# Mutating a nanobody against GrlR

The target is the type III secretion system negative regulator GrlR from Nitrobacteraceae.

Target sequence: MLQNGLYSIAFNAGLGGSGGAGVVVLCDGVLLGGDSSLLYKGAYSQRDGKFEATVRTSRHANEIPSLFGLDEATLSFAGTIIRGDARGFGASPQVPDIRLEVHLKFRAPI

Starting nanobody, numbered sequentially along the chain: DVQLVESGGGLVQPGGSLRLSCAASESTVGDYMMAWYRQGPGEQRELVAVIFIDGNTKYADSVKGRFTISRDNAKNMVYLLMSNLRPEDTAVYYCNRGSDGPWGQGTQVTVSS

This is the structural model for those sequences.
Amino acid sequence: MLQNGLYSIAFNAGLGGSGGAGVVVLCDGVLLGGDSSLLYKGAYSQRDGKFEATVRTSRHANEIPSLFGLDEATLSFAGTIIRGDARGFGASPQVPDIRLEVHLKFRAPI
Amino acid sequence: DVQLVESGGGLVQPGGSLRLSCAASESTVGDYMMAWYRQGPGEQRELVAVIFIDGNTKYADSVKGRFTISRDNAKNMVYLLMSNLRPEDTAVYYCNRGSDGPWGQGTQVTVSS
Repeated sequence: MLQNGLYSIAFNAGLGGSGGAGVVVLCDGVLLGGDSSLLYKGAYSQRDGKFEATVRTSRHANEIPSLFGLDEATLSFAGTIIRGDARGFGASPQVPDIRLEVHLKFRAPI
Repeated sequence: DVQLVESGGGLVQPGGSLRLSCAASESTVGDYMMAWYRQGPGEQRELVAVIFIDGNTKYADSVKGRFTISRDNAKNMVYLLMSNLRPEDTAVYYCNRGSDGPWGQGTQVTVSS
């Protein structure tokens, strides 16, 4: 089960090794976080060892390339909870040919 | 895989209401999050509403208080009830399983005086 807290995230945009890292806080269905170029704001839910999320990204740093090259994007994620961590896959209607692999690792409680 | 077919769009005056429907070919509506997206003229496709597998819902800020997503697992249907429609709600509306899988043709909603 995903407890309320701080998570590190690692993500990979498929073949070729494109990826990145960021942080998120999960709290009672709310997801907030970011990486070096993007802010994340969204929602998540969990049931029966699965998690789902929708996340809106927006750019906060113009000098740093974003994963999709977009100023804003909406992503949907689904995956499996493993001993308080999670891994899964996400996609965006703005870049339908890209599948994002994501790993969440619990770091600290709130 | 599942096929999703949108319907219920049309031309409506500002302040009006419409209910969009999304018919699923298989029992998938209760097993995954389901979402409505829209794409206006010259705009990117944006998330409008989502219903998660636990039944919780979330909405884009632009539609909060005006739109309601719901589902009927027995009928394999997802709905979007749109109230107090505005010209900026004009778009093609799509349902999808969290943007996973193929997109359908969508259903056109036009809000014009």

Every structure described here, and every gain, loss or lack of change in binding, is a computational estimate rather than a measurement.

## Y32V

Tyr32, in the nanobody's CDR1, only grazed the target's Glu52. Replacing it with valine was predicted to be harmless, and the starting design remained the reference. Valine brushed Glu52 just as lightly, while the neighbouring Met33 picked up a contact with the target's Thr54. The aromatic ring apparently contributed little.

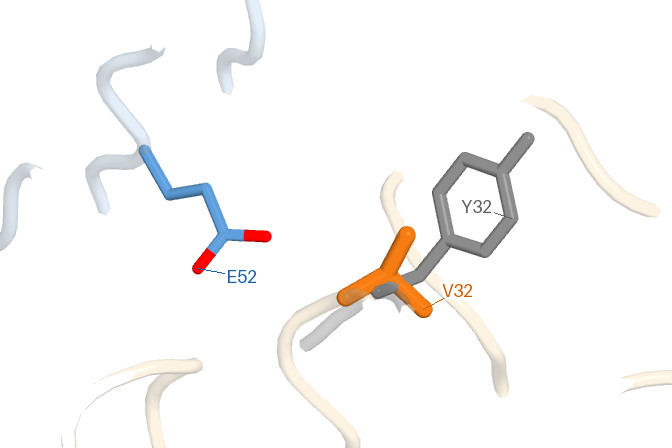
Y32V beside Glu52, with the old side chain in gray, the new one in orange and target residues in blue. Dashes in these pictures mark polar contacts in a single prediction; the text goes by what most predictions agree on, which may be fewer bonds.

## Y32N

The same peripheral tyrosine, with its glancing contact to Glu52, was changed to asparagine. This mutant was predicted to bind more tightly and became the reference. Asn32 made no more contact with the target than tyrosine or valine had, so the interface does not explain the gain.

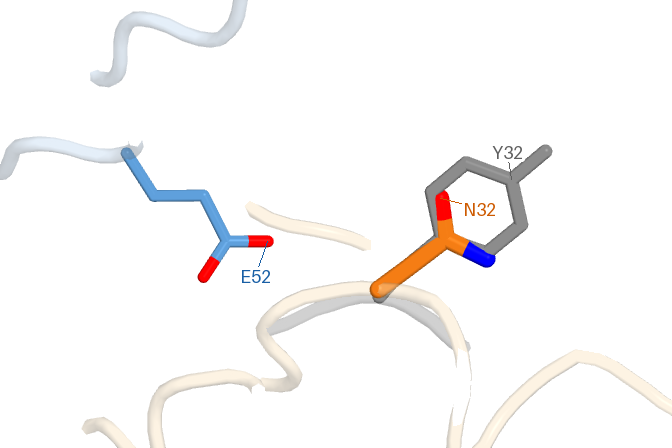
Y32N shown with the target's Glu52.

## F52L

Phe52, in CDR2, lay across the target's strand residues Ala43, Ser45, Glu52, Ala53 and Thr54. Leucine in its place was expected to reduce affinity sharply. The mutant could not be placed on the target with confidence. Leucine is hydrophobic too, but probably cannot cover this patch as a broad, flat ring does.

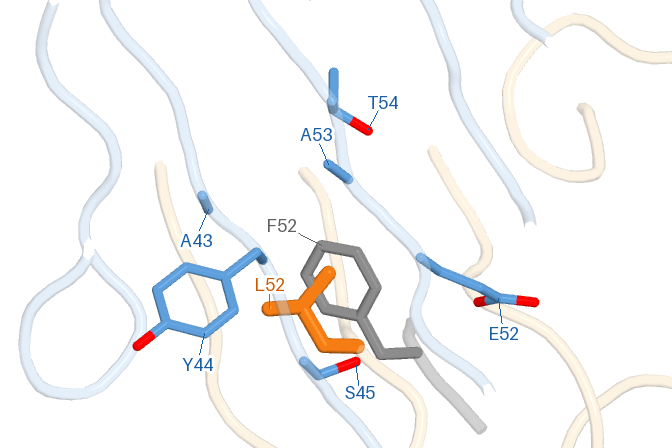
F52L with the target's Ala43, Ser45, Glu52, Ala53 and Thr54.

## D54G

Asp54, also in CDR2, formed a hydrogen bond with the target's Ser45. Mutation to glycine was predicted to be very harmful, and no reliable binding mode emerged. Glycine removes the carboxylate that can accept a bond from the serine hydroxyl, and it may also loosen the loop.

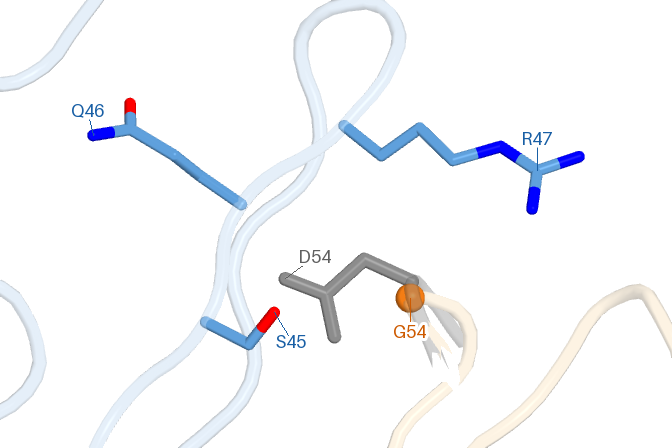
D54G near the target's Ser45, Gln46 and Arg47.

## G98T

In CDR3, the backbone of Gly98 was hydrogen-bonded to the target's Ser76. The threonine mutant was predicted to bind far more weakly, with its position on the target left uncertain. A β-branched side chain may not fit where the main chain comes so close, or may disfavor a conformation open to glycine.

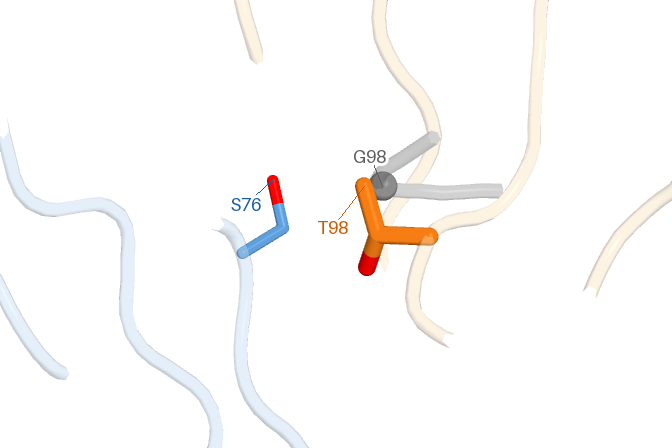
G98T next to the target's Ser76.

## S99F

The next CDR3 residue, Ser99, donated a hydrogen bond to the backbone of the target's Ala91. Phenylalanine here was predicted to weaken binding. Without a trustworthy model of the complex the cause is unclear, though the large ring may simply have been too bulky for the site.

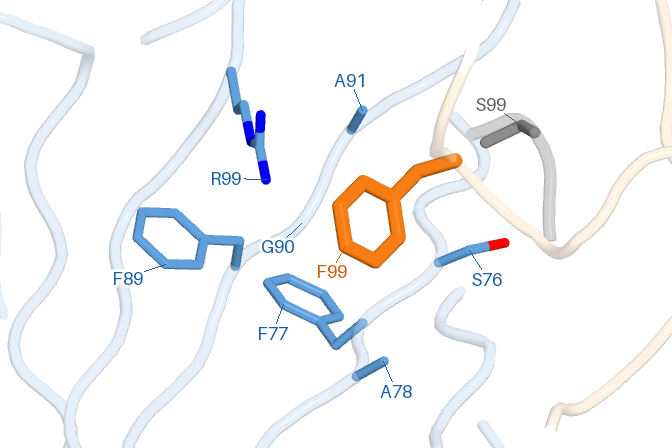
S99F with the target's Ser76, Phe77, Ala78, Phe89, Gly90, Ala91 and Arg99.

## M33L

Met33, in CDR1, rested against the target's Glu52, Ser76 and Phe77, and its backbone was hydrogen-bonded to Glu52. A large loss of affinity was predicted for leucine, and the docking became unreliable. Methionine's slender, flexible chain may follow this surface in a way that a branched one cannot.

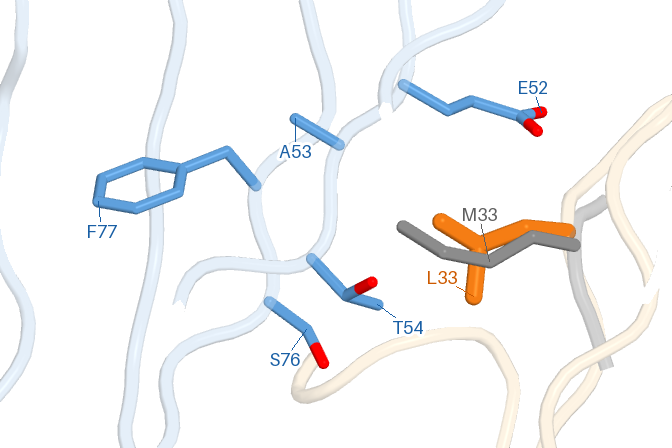
M33L among the target's Glu52, Thr54, Ser76 and Phe77.

## F52M

The nanobody's Phe52, spanning target residues Ala43, Ser45 and Glu52 to Thr54, was next replaced with methionine. This was predicted to weaken binding severely, and again no convincing complex formed. A flexible hydrophobic chain served no better than leucine, which suggests that the shape of the ring matters.

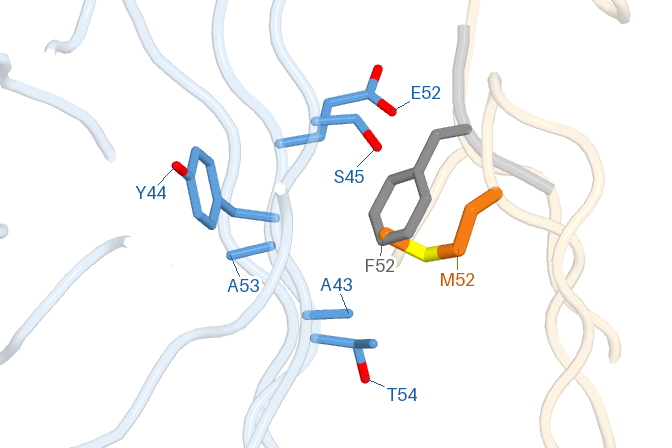
F52M with the target's Ala43, Ser45, Glu52, Ala53 and Thr54.

## I53Q

Ile53, in CDR2, leaned on the target's Arg47 and Glu52 and made backbone hydrogen bonds to both. Glutamine was expected to reduce affinity greatly, and the mutant had no well-defined orientation. Although these target residues are charged, their side chains have aliphatic stems, which probably suit a nonpolar partner better than an amide.

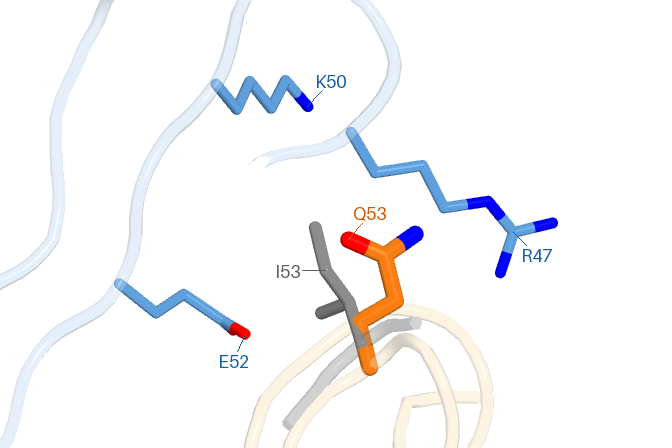
I53Q beside the target's Arg47, Lys50 and Glu52.

## K58L

Lys58, at the far end of CDR2, touched the target's Ala43. The leucine mutant was predicted to bind much more weakly and could not be docked reliably. Such a modest contact does not account for so large an effect, though lysine's reach or charge may have mattered.

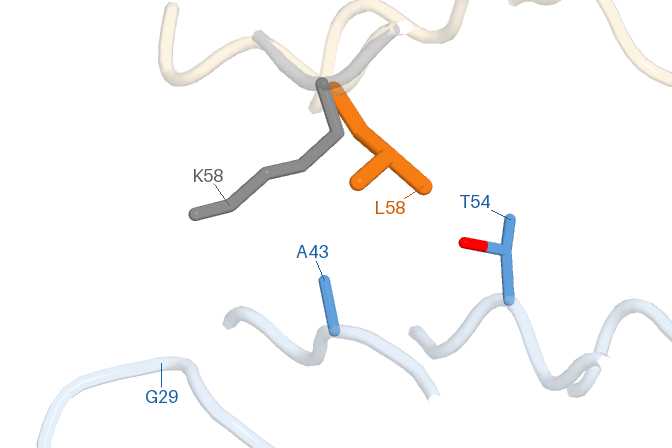
K58L laid onto the earlier design's pose, with the target's Gly29, Ala43 and Thr54.

## D54S

Asp54, the hydrogen-bond partner of the target's Ser45, was changed to serine. This mutation was predicted to be highly harmful and left the binding mode unresolved. Serine can form hydrogen bonds but is shorter and uncharged. Together with the glycine result, this points to a need for the carboxylate's geometry or charge.

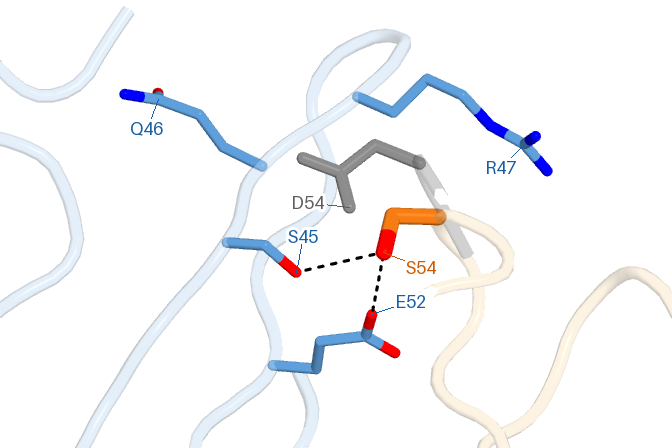
D54S with the target's Ser45, Gln46, Arg47 and Glu52.

## I53F

Ile53, which lay against the target's Arg47 and Glu52, was enlarged to phenylalanine. The change was expected to enhance affinity, and Y32N/I53F became the reference. Phe53 kept the backbone hydrogen bonds to both residues and extended its packing to Ser45, Gln46, Lys50 and Phe51. The likely benefit was a wider, wholly nonpolar face laid over these strands.

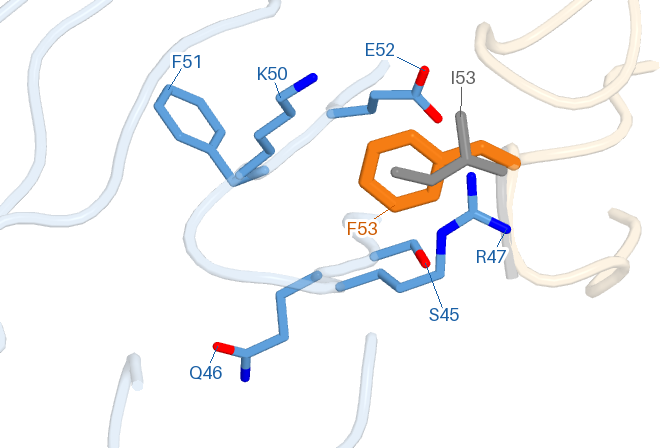
I53F against the target's Ser45, Gln46, Arg47, Lys50, Phe51 and Glu52.

## M33Y

In the new reference, Met33 contacted the target's Glu52 and Ser76 and retained its backbone bond to Glu52. Tyrosine was predicted to weaken binding drastically, and the model gave no dependable placement. A rigid ring may be too much for a space that methionine can bend into.

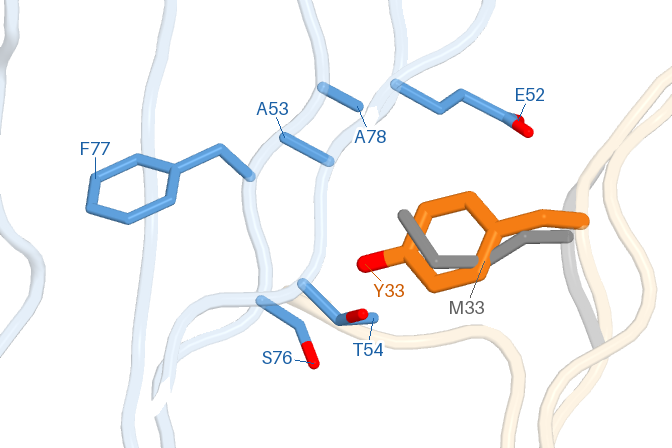
M33Y with the target's Glu52, Thr54, Ser76, Phe77 and Ala78.

## F52L alongside Phe53

Leucine was tried again at position 52, now with phenylalanine as its neighbour. Here Phe52 covered the target's Ala43, Ser45, Glu52 and Ala53. The mutant was once more predicted to bind far more weakly.

This time the contacts could be read. Leu52 touched Ala43, Tyr44 and Ser45 but no longer reached Glu52 or Ala53. The nanobody's Asp54 still touched Ser45 but lost its hydrogen bond, and Ser99 lost its bond to Ala91. A new salt bridge from the nanobody's Asp31 to the target's Arg47 did not compensate. The ring at position 52 thus seems to bridge adjacent strands and help seat the rest of the interface.

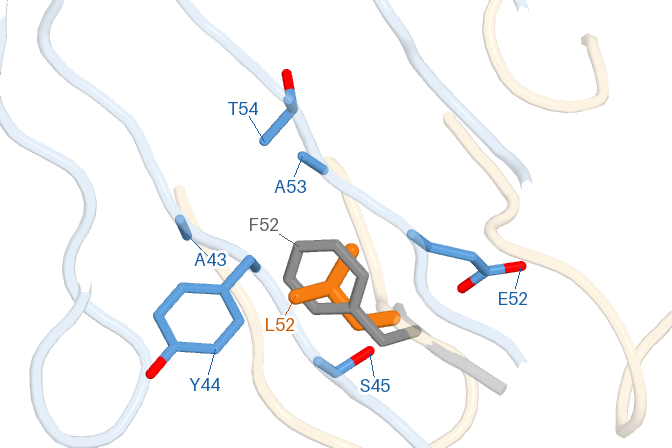
F52L with the target's Ala43, Tyr44, Ser45, Glu52, Ala53 and Thr54.

## M33F

Met33, still against the target's Glu52 and Ser76, was replaced with phenylalanine. Affinity was expected to fall steeply, and the complex was poorly defined. Tyrosine's hydroxyl was therefore unlikely to have been the whole problem. All the substitutions here were consistent with a site that prefers an unbranched, flexible chain.

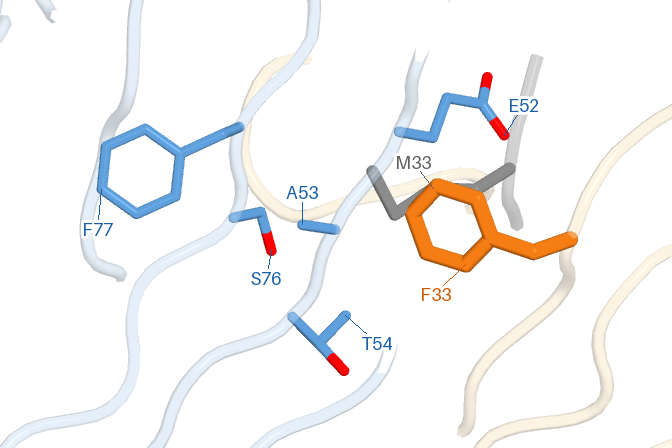
M33F among the target's Glu52, Thr54, Ser76 and Phe77.

## F53N

Phe53, whose contacts covered the target's Ser45 to Arg47 and Lys50 to Glu52, was changed to asparagine. This was predicted to be very harmful. Asn53 preserved the backbone hydrogen bonds, and the nanobody's Gly98 gained one to the target's Ser76, but packing at position 53 shrank to Arg47 and Glu52. As with glutamine, an amide seemed a poor substitute for a nonpolar surface.

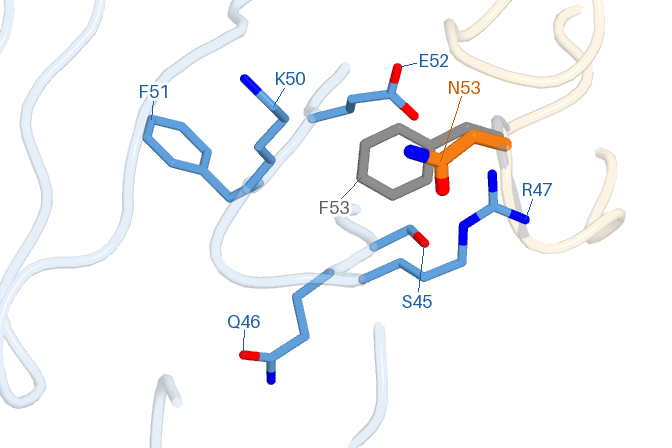
F53N with the target's Ser45, Gln46, Arg47, Lys50, Phe51 and Glu52.

## S99P

The nanobody's Ser99, hydrogen-bonded to the backbone of the target's Ala91 and touching Ser92, was changed to proline. The mutation was predicted to strengthen binding greatly, making Y32N/I53F/S99P the reference.

Pro99 gave up the hydrogen bond and instead nestled against Ser76, Phe77, Ala78, Phe89 and Gly90. Elsewhere, the nanobody's Asp31 formed a salt bridge with the target's Arg47. A compact nonpolar ring probably fits this largely hydrophobic patch where phenylalanine was too big, and proline may also stiffen CDR3.

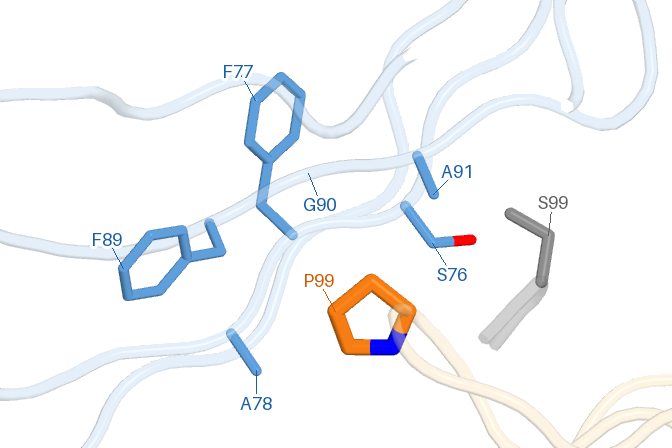
S99P, with the old binder laid onto the new pose, beside the target's Ser76, Phe77, Ala78, Phe89, Gly90 and Ala91.

## F53Y

Phe53, spread over the target's Ser45 to Arg47 and Lys50 to Glu52, was given a hydroxyl by mutation to tyrosine. The mutant was predicted to bind much more weakly and was not kept.

Tyr53 retained its backbone bonds and added hydrogen bonds to the backbone of Arg47 and Lys50. However, it lost contact with Ser45, Gln46 and Phe51, and the nanobody's Gly30 lost its backbone bond to Arg47. Satisfying the hydroxyl may have drawn the ring out of its seat, at a cost the new bonds did not repay.

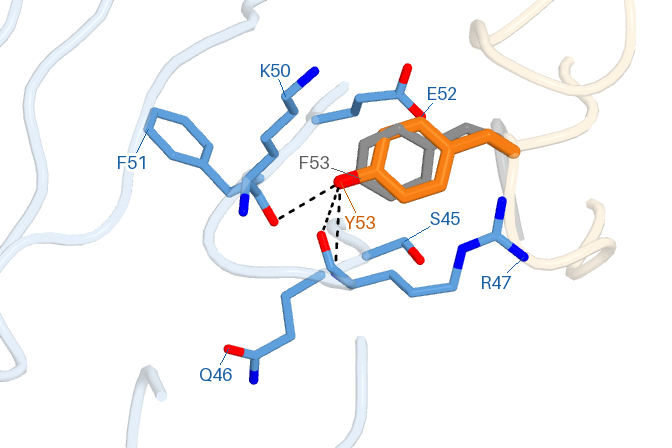
F53Y with the target's Ser45, Gln46, Arg47, Lys50, Phe51 and Glu52.

## What GrlR wants from a binder

The best design was Y32N/I53F/S99P, which had a confidently modelled interface and was predicted to bind far more tightly than the starting nanobody.

Final sequence: DVQLVESGGGLVQPGGSLRLSCAASESTVGDNMMAWYRQGPGEQRELVAVIFFDGNTKYADSVKGRFTISRDNAKNMVYLLMSNLRPEDTAVYYCNRGPDGPWGQGTQVTVSS

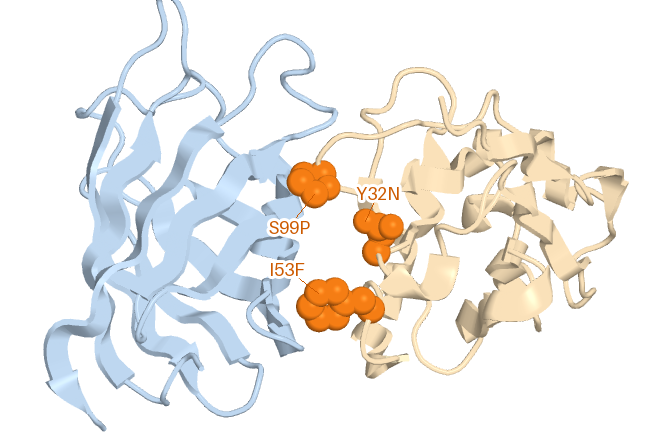
The whole final complex, with the target in pale blue, the nanobody in pale orange and the side chains that differ from the start as orange spheres.

The predictions favor nonpolar side chains whose shapes match the target's strands. In CDR2, that means phenylalanine at both 52 and 53, covering the surface around the target's Ser45, Arg47 and Glu52, with Asp54 bonded to Ser45 and Lys58 beside Ala43. In CDR1 they favor flexible Met33 against the target's Glu52 and Ser76, and asparagine at 32 for reasons the contacts leave open. In CDR3 they favor glycine at 98 and compact proline at 99, next to the target's Phe77, Ala78 and Phe89.

Other contacts in the final model went untested by mutation. The nanobody's Asp31 and Asp100 formed salt bridges with the target's Arg47 and Arg99, respectively. Its Leu47 and Val50 met the target's Thr54, while framework residues Tyr37, Arg45 and Trp103 gathered around the target's Pro93.

The predictions argue against aliphatic replacements at 52, amides or a ring hydroxyl at 53, and branched or aromatic residues at 33. They also disfavor shortening Asp54, putting leucine at 58, and introducing threonine at 98 or phenylalanine at 99. At positions 53 and 99, close nonpolar packing appeared to be worth more than additional hydrogen bonds.